# Tuning a nanobody against peptide deformylase

The target is peptide deformylase from Branchiostoma, a member of the enzyme family that removes the formyl group from newly made proteins. The site is a surface built mostly of beta strands, mixing lysines with hydrophobic and small polar residues.

Target sequence: MASTMIRTSASLRTLNLTRVFCTTACARAPTMWSITKNQASVTFTWLFGKLGRFSVMRRPSKPPHDFVVPVGNPILRGQALAVDNRNIKSKETQEVLDQLVKVMRKKGAVGLSAPQVGVGLQIIAVECTRKQLDLVPQEIRKIREMQEFPLKIFINPKLKVTDYSTVVFPEGCESLPGYQANVPRYYGVTITGLDREGKPVAWQVTGWPARILQHEVEHLRGDLYIDIMDSRTFIDSSWERKNF

Starting nanobody: DVQLVESGGGSVQAGGSLRLSCAASGKTSKILMFGWFRQAPGKEREGVAAGFSDVDLEYYADSVKGRFTVSLDNAENTVYLQMNSLKPEDTALYYCAAFKVPGYITFDNPNSVYWGQGTQVTVSS

Computed backbone of the complex, before any changes:
Amino acid sequence: MASTMIRTSASLRTLNLTRVFCTTACARAPTMWSITKNQASVTFTWLFGKLGRFSVMRRPSKPPHDFVVPVGNPILRGQALAVDNRNIKSKETQEVLDQLVKVMRKKGAVGLSAPQVGVGLQIIAVECTRKQLDLVPQEIRKIREMQEFPLKIFINPKLKVTDYSTVVFPEGCESLPGYQANVPRYYGVTITGLDREGKPVAWQVTGWPARILQHEVEHLRGDLYIDIMDSRTFIDSSWERKNF
Amino acid sequence: DVQLVESGGGSVQAGGSLRLSCAASGKTSKILMFGWFRQAPGKEREGVAAGFSDVDLEYYADSVKGRFTVSLDNAENTVYLQMNSLKPEDTALYYCAAFKVPGYITFDNPNSVYWGQGTQVTVSS
Repeated sequence: MASTMIRTSASLRTLNLTRVFCTTACARAPTMWSITKNQASVTFTWLFGKLGRFSVMRRPSKPPHDFVVPVGNPILRGQALAVDNRNIKSKETQEVLDQLVKVMRKKGAVGLSAPQVGVGLQIIAVECTRKQLDLVPQEIRKIREMQEFPLKIFINPKLKVTDYSTVVFPEGCESLPGYQANVPRYYGVTITGLDREGKPVAWQVTGWPARILQHEVEHLRGDLYIDIMDSRTFIDSSWERKNF
Repeated sequence: DVQLVESGGGSVQAGGSLRLSCAASGKTSKILMFGWFRQAPGKEREGVAAGFSDVDLEYYADSVKGRFTVSLDNAENTVYLQMNSLKPEDTALYYCAAFKVPGYITFDNPNSVYWGQGTQVTVSS
């Protein structure tokens, strides 16, 4: 009786007539430069990584984590709890906010949600810097309506669709690194919530910022882009490097 | 575009209550957020309370939390501020504000804001 959800989401994978590169989704796409950098730093990681891994093994990392929780961790499928307005300015909440922003920036991501740092609270951060935009060819930026915007925090966000026109562009997620797929999103949304000072904020946007907000708010409901992606376009952006 | 008319101000003894009303008229469909501000003599205008037109989310300044309640009647385009346990420091001219789209709206950035003329609240000790 309650089994239709499990079977209807099975994807019919059509291998890929059109490769879709996620140049600016939630994270920067991996590049040849990134692979070389990772290989060059393995030796240094060996010296300090053993100390770090030893510390993790003895005392598990406490949220808010300094890393992004990967897909498969149950927290990404949970319903995030609202932040009590009285606690927004508390030291504990402000530490979550600081860590969320720090991790988002370390990953070069344009958005991150509190569940992705192990905290089951309704908090998202979004930011798109000029440096991030400069990594994307100008024609792609224009087509996807990518724009710079300063850091924005939304606590207890509510998202309302204002333009139901559907646009399809590639997305990635820091919780599923290296992968991307085409994802349909509504063109226009309004988001409301509280800022980090507990004051009301609202933002009405279309295009690229609207896509980012829909992606991050989904994390607060336990939804992932892989739930609605065109599964035939799902690809590991680094597959060619791995198959050498 | 949008006109805001406050009412319900007056004089009251400390510990008393008042209920302010703010009726909005005109092009109200573009109003996303409503707020109450106050300005005491010789002081800067400060935010008191706010609510959103289409979500059940409320903001209160620390000085009024637990004593004031904001509410919105979307059908009447009317914002209310119920003020309980009033103190002499609550004495001020109270303004209703309406914040329109588009753009990024914060309580500290008054761009895209419609103001009422204000209603006086006086709390005697």

All structures and binding effects here are computed predictions, and nothing was measured experimentally. Each variant changes the template, the best nanobody so far. Numbering runs sequentially along each chain rather than following an antibody scheme, and CDR1 to CDR3 are the nanobody's binding loops.

1. Problem: What does tyrosine in place of Asp54, in CDR2, do? Solution: It is predicted to bind more weakly. Asp54 forms a salt bridge with target Lys160, which a neutral, bulky ring cannot reproduce. The variant has no reliable modelled position on the target, so the cause stays uncertain.

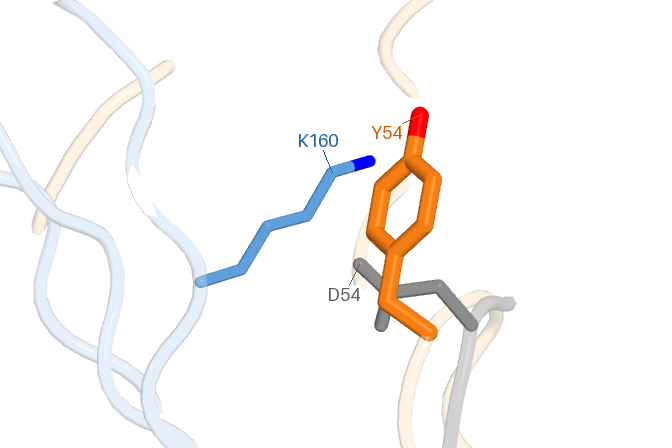
Tyrosine in place of Asp54, laid onto the template's pose near target Lys160, with the old side chain gray, the new orange and target residues blue. Here and below, any dashes link polar atoms that lie close in one sampled model; the discussion ignores those that don't recur across predictions.

2. Problem: How does histidine in place of Leu57, also in CDR2, fare? Solution: Computed binding goes down. Leu57 rests against target Gly193 and Leu194, and histidine yields no trustworthy complex. A polar ring may suit this nonpolar patch poorly.

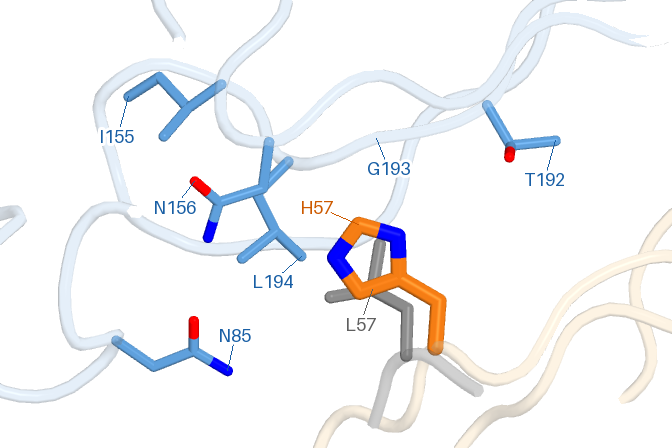
Histidine in place of Leu57, near target Asn156, Gly193 and Leu194.

3. Problem: And tyrosine in place of Val55, in the same loop? Solution: It scores about level with the template and is not kept. Valine touches target Lys158, whereas tyrosine lies against target Lys160, Thr190 and Thr192. The Asp54 salt bridge disappears, so either the new packing compensates or that bridge matters little.

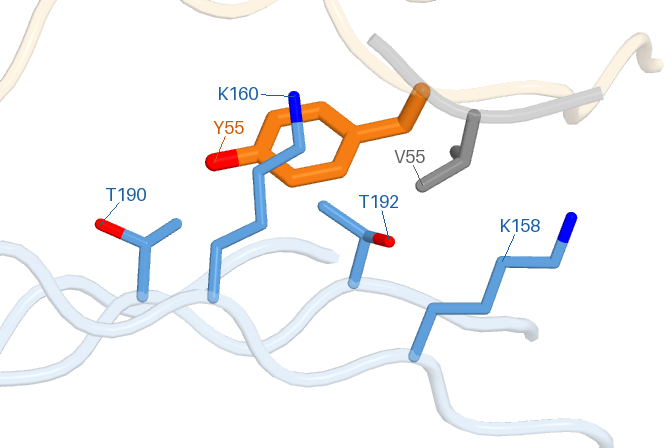
Tyrosine in place of Val55, with target Lys158, Lys160, Thr190 and Thr192.

4. Problem: What about leucine in place of Tyr59 in CDR2, with leucine in place of Gly103 and isoleucine in place of Tyr104 in CDR3? Solution: The variant scores below the template. Tyr59 covers target Gly198, Lys199 and Pro200, Gly103 hydrogen-bonds backbone to backbone with target Gln204, and Tyr104 meets target Lys152, Phe154, Val201 and Trp203. Smaller side chains may cover less of these surfaces than the rings do, but no dependable pose shows this.

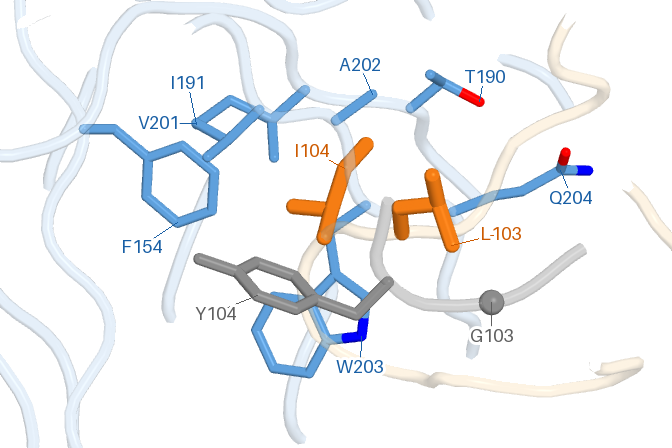
Isoleucine in place of Tyr104 and leucine in place of Gly103, laid onto the template's pose near target Phe154, Trp203 and Gln204.

5. Problem: What happens with arginine in place of Tyr59? Solution: The change is predicted to be damaging, and the binder's placement becomes uncertain. It plausibly sacrifices a flat ring against target Pro200 while bringing positive charge near target Lys199.

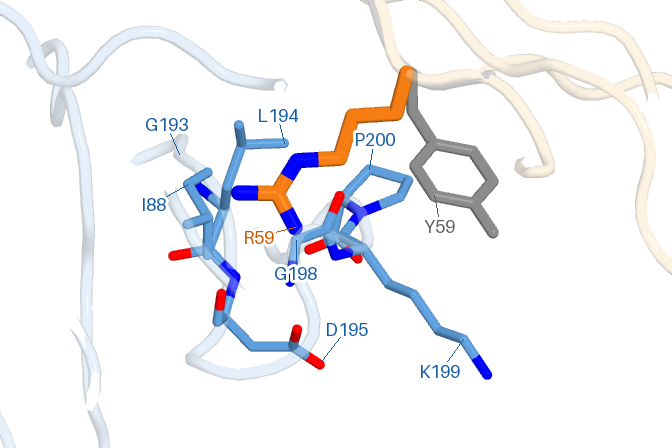
Arginine in place of Tyr59, laid onto the template's pose near target Gly198, Lys199 and Pro200.

6. Problem: How do tyrosine in place of Val55, isoleucine in place of Leu57 and threonine in place of Gly103 combine? Solution: Computed binding goes down, with no convincing pose. Tyr55 alone is tolerated, which points to the other changes or to the combination. Threonine's branch could disturb the backbone bond to target Gln204.

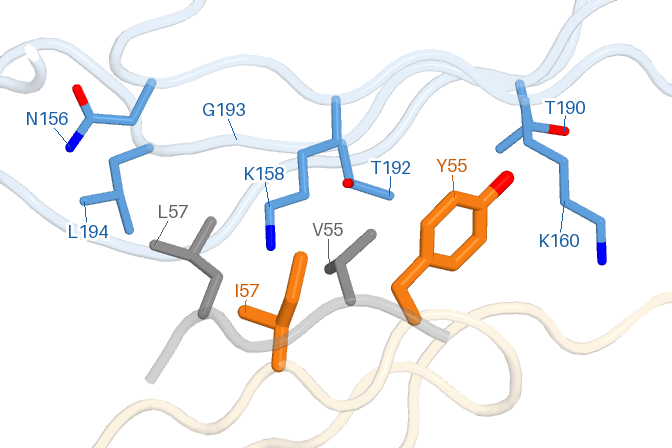
Isoleucine in place of Leu57 and tyrosine in place of Val55, near target Lys158, Thr192 and Leu194.

7. Problem: What about asparagine in place of Ala50 in CDR2, valine in place of Gly103 and leucine in place of Ile105 in CDR3? Solution: This variant is predicted to bind more weakly. Ala50 only grazes target Pro200, while Ile105 leans on target Ala202 and hydrogen-bonds to its backbone. Without a settled complex, no single change can be blamed.

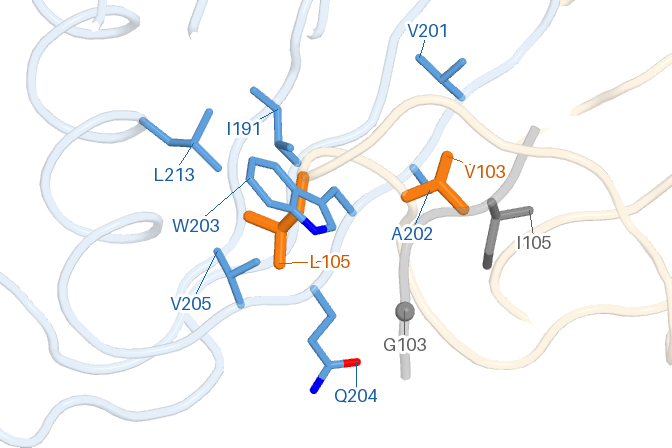
Leucine in place of Ile105 and valine in place of Gly103, laid onto the template's pose near target Ala202 and Gln204.

8. Problem: How does CDR3 take histidine in place of Tyr104, tyrosine in place of Ile105 and serine in place of Asp108? Solution: The set scores below the template and finds no reliable position. Serine cannot keep Asp108's salt bridge to target Lys199, histidine offers less hydrophobic surface, and tyrosine adds bulk beside target Ala202. Any of these could contribute.

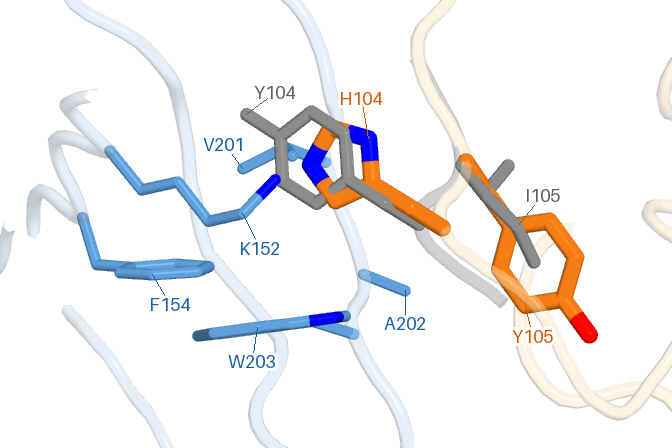
Histidine in place of Tyr104 and tyrosine in place of Ile105, near target Phe154, Ala202 and Trp203.

9. Problem: What does leucine in place of Gly103 do alone? Solution: It is predicted to be damaging, again leaving the pose uncertain. Glycine may provide the room or backbone flexibility needed to pair with target Gln204. That fits the weaker predictions for every variant that replaces it.

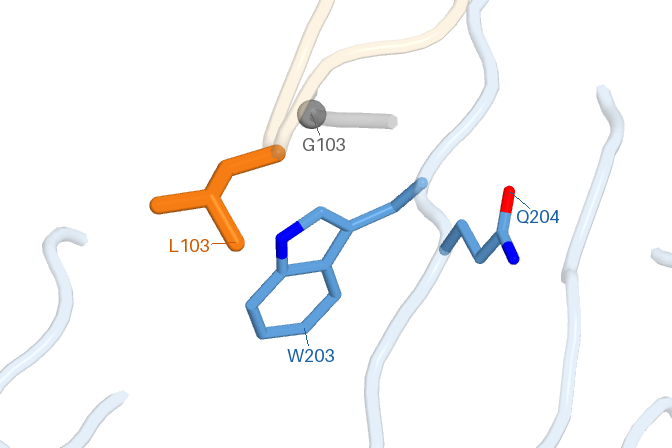
Leucine in place of Gly103, with target Trp203 and Gln204.

10. Problem: And isoleucine in place of Leu57 alone? Solution: It is predicted to bind far more tightly and becomes the template. Both side chains touch target Gly193 and Leu194, so the contacts do not explain the gain. This result also casts more suspicion on Thr103 in variant 6.

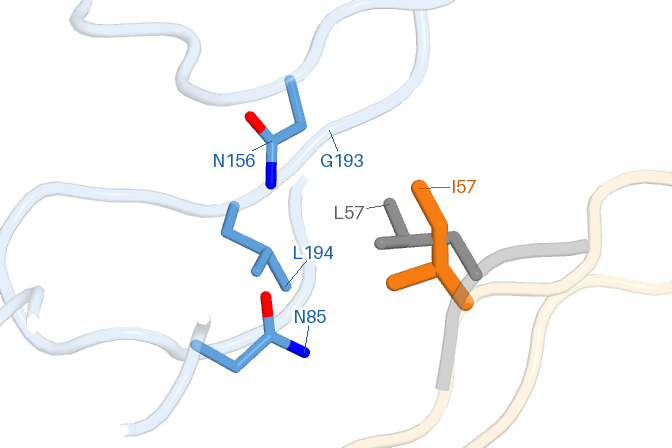
Isoleucine in place of Leu57, with target Gly193 and Leu194.

11. Problem: What follows from glycine in place of Ala50? Solution: Computed binding goes up, and the change is kept. The faint contact with target Pro200 goes, as does the packing of binder Thr106 on target Val201. Removing a methyl group might let neighbors settle, but the contacts offer no clear reason.

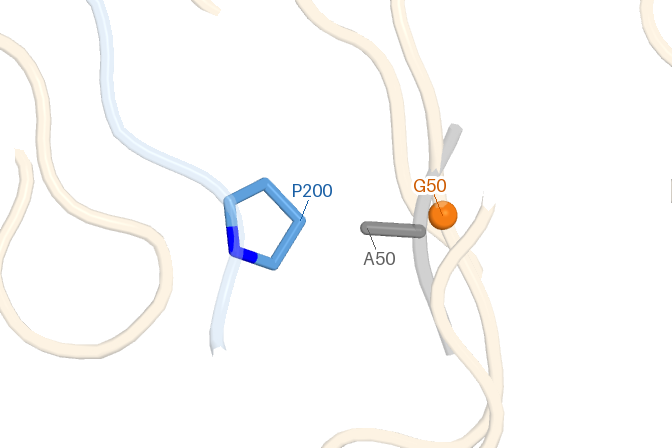
Glycine in place of Ala50, near target Pro200.

12. Problem: How does asparagine in place of Val55 compare? Solution: It scores above the template and replaces it. Asparagine keeps the contact with target Lys158 and adds a hydrogen bond to target Thr192. That bond, which valine's side chain cannot make, is the likely source of the gain.

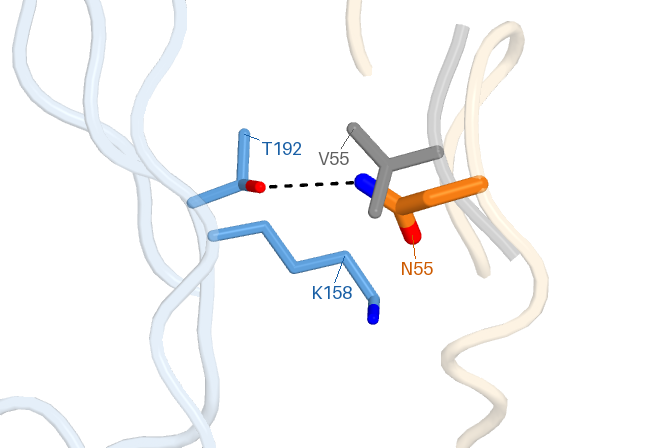
Asparagine in place of Val55, with target Lys158 and Thr192.

13. Problem: What does valine in place of Ile105 do? Solution: Computed binding stays about the same, and the template stands. Both residues bond to target Ala202 through the backbone, so isoleucine's extra carbon appears dispensable.

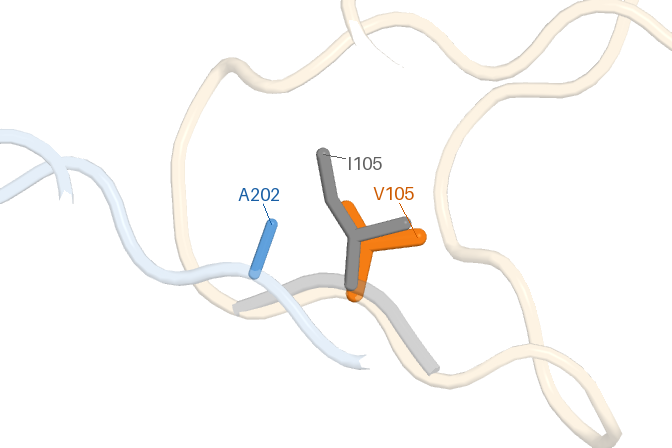
Valine in place of Ile105, with target Ala202.

14. Problem: What about isoleucine in place of Leu32 in CDR1, with proline in place of Ile105 and leucine in place of Phe107 in CDR3? Solution: The variant scores far below the template, with no dependable pose. In the template, Leu32 touches target Thr192 and Ala202, and Phe107 both covers target Pro200 and bonds to its backbone. Proline lacks an amide hydrogen and could break the pairing with Ala202, though its effect is not isolated.

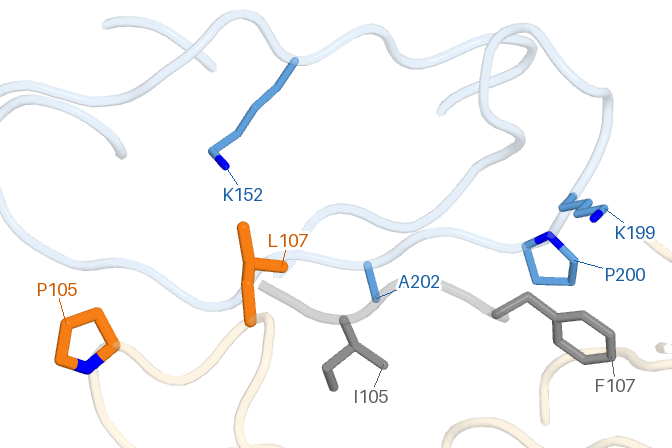
Leucine in place of Phe107 and proline in place of Ile105, laid onto the template's pose near target Pro200 and Ala202.

15. Problem: What happens on going back to leucine in place of Ile57? Solution: It is predicted to be tolerated, with about equal binding, and Ile57 stays. Isoleucine now touches target Lys158 and Leu194, while leucine touches target Gly193. Binder Met33 gains target Val201, and binder Tyr59 loses target Gly198. Isoleucine's earlier advantage thus seems to depend on its surroundings.

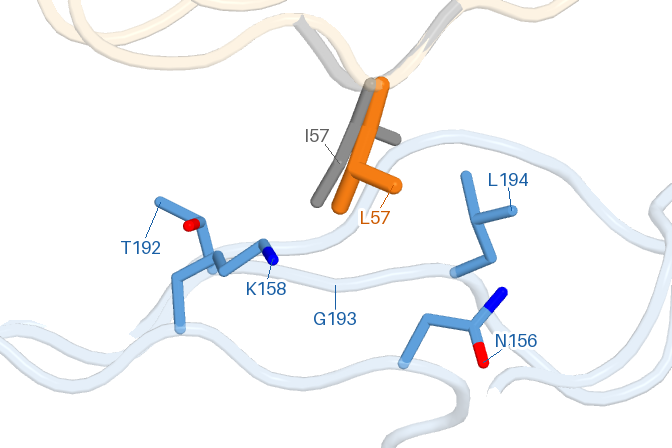
Leucine in place of Ile57, with target Lys158, Gly193 and Leu194.

16. Problem: How do glutamine in place of Ile57, valine in place of Tyr59 and, in CDR3, leucine in place of Val101 fare? Solution: Computed binding goes down sharply. Gln57 hydrogen-bonds to target Thr192 and the backbone of target Asn156 but leaves Leu194. Val59 touches target Leu194 and Pro200 but misses Gly198 and Lys199, while Leu101 keeps valine's contact with target Gln204. Binder Gly103 loses its backbone bond, and binder Asp62 its salt bridge to target Lys89. The new hydrogen bonds apparently cannot offset these losses.

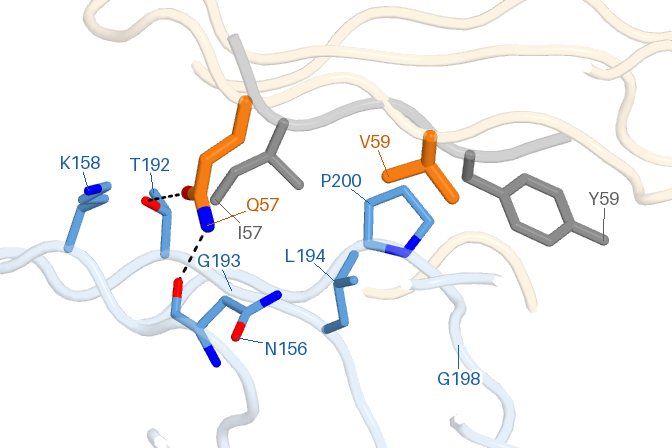
Glutamine in place of Ile57 and valine in place of Tyr59, with target Asn156, Thr192, Leu194 and Pro200.

17. Problem: What about lysine in place of Glu58 in CDR2, leucine in place of Val101 and valine in place of Ile105? Solution: The set is predicted to be advantageous and is kept. Position 58 retains its backbone hydrogen bond to target Asn85, and position 105 its bond to target Ala202. Leu101 merely brushes target Gln204, and binder Met33 gains target Val201. Val105 alone makes little difference, but the contacts do not reveal which change helps.

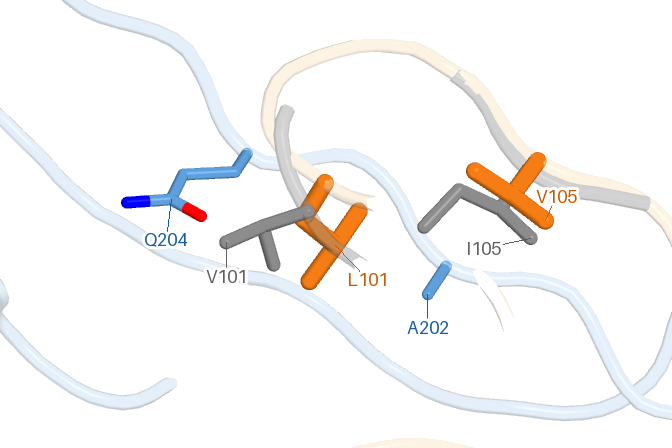
Valine in place of Ile105 and leucine in place of Val101, with target Ala202 and Gln204.

Variant 17 is the best overall, carrying Gly50, Asn55, Ile57, Lys58, Leu101 and Val105. It has a confidently modelled interface and is predicted to bind far more tightly than the start.

Final nanobody: DVQLVESGGGSVQAGGSLRLSCAASGKTSKILMFGWFRQAPGKEREGVAGGFSDNDIKYYADSVKGRFTVSLDNAENTVYLQMNSLKPEDTALYYCAAFKLPGYVTFDNPNSVYWGQGTQVTVSS

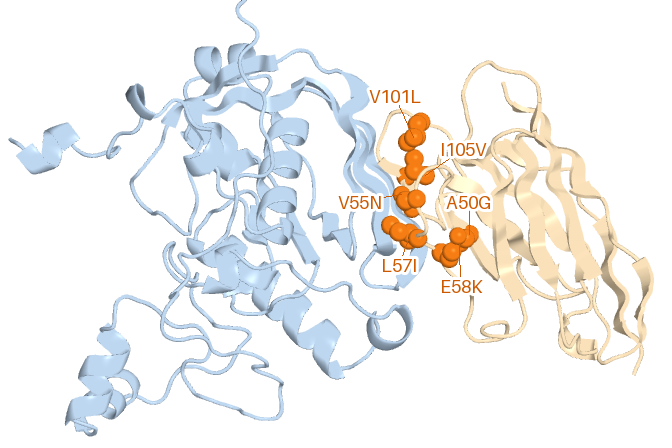
The final complex, with the target pale blue, the binder pale orange and side chains that differ from the start as orange spheres.

The predictions favor a CDR3 that pairs with the target's strand, through backbone bonds from binder Gly103, Val105 and Phe107 to target Gln204, Ala202 and Pro200. Position 103 does best as glycine, and position 105 accepts valine or isoleucine. Binder Phe52, Tyr59 and Phe107 lay aromatic rings around target Pro200, Tyr104 covers target Val201 and Trp203, and Asp108 pairs with target Lys199, although only Tyr59 among these is tested alone.

In CDR2, the predictions favor glycine at 50, asparagine at 55 to reach target Thr192, and a branched hydrophobic residue at 57 near target Leu194. They argue against a side chain at 103, tyrosine at 54, histidine at 57 and arginine at 59. Proline at 105 and small aliphatic residues at 59 also look risky, though they appear only in combinations.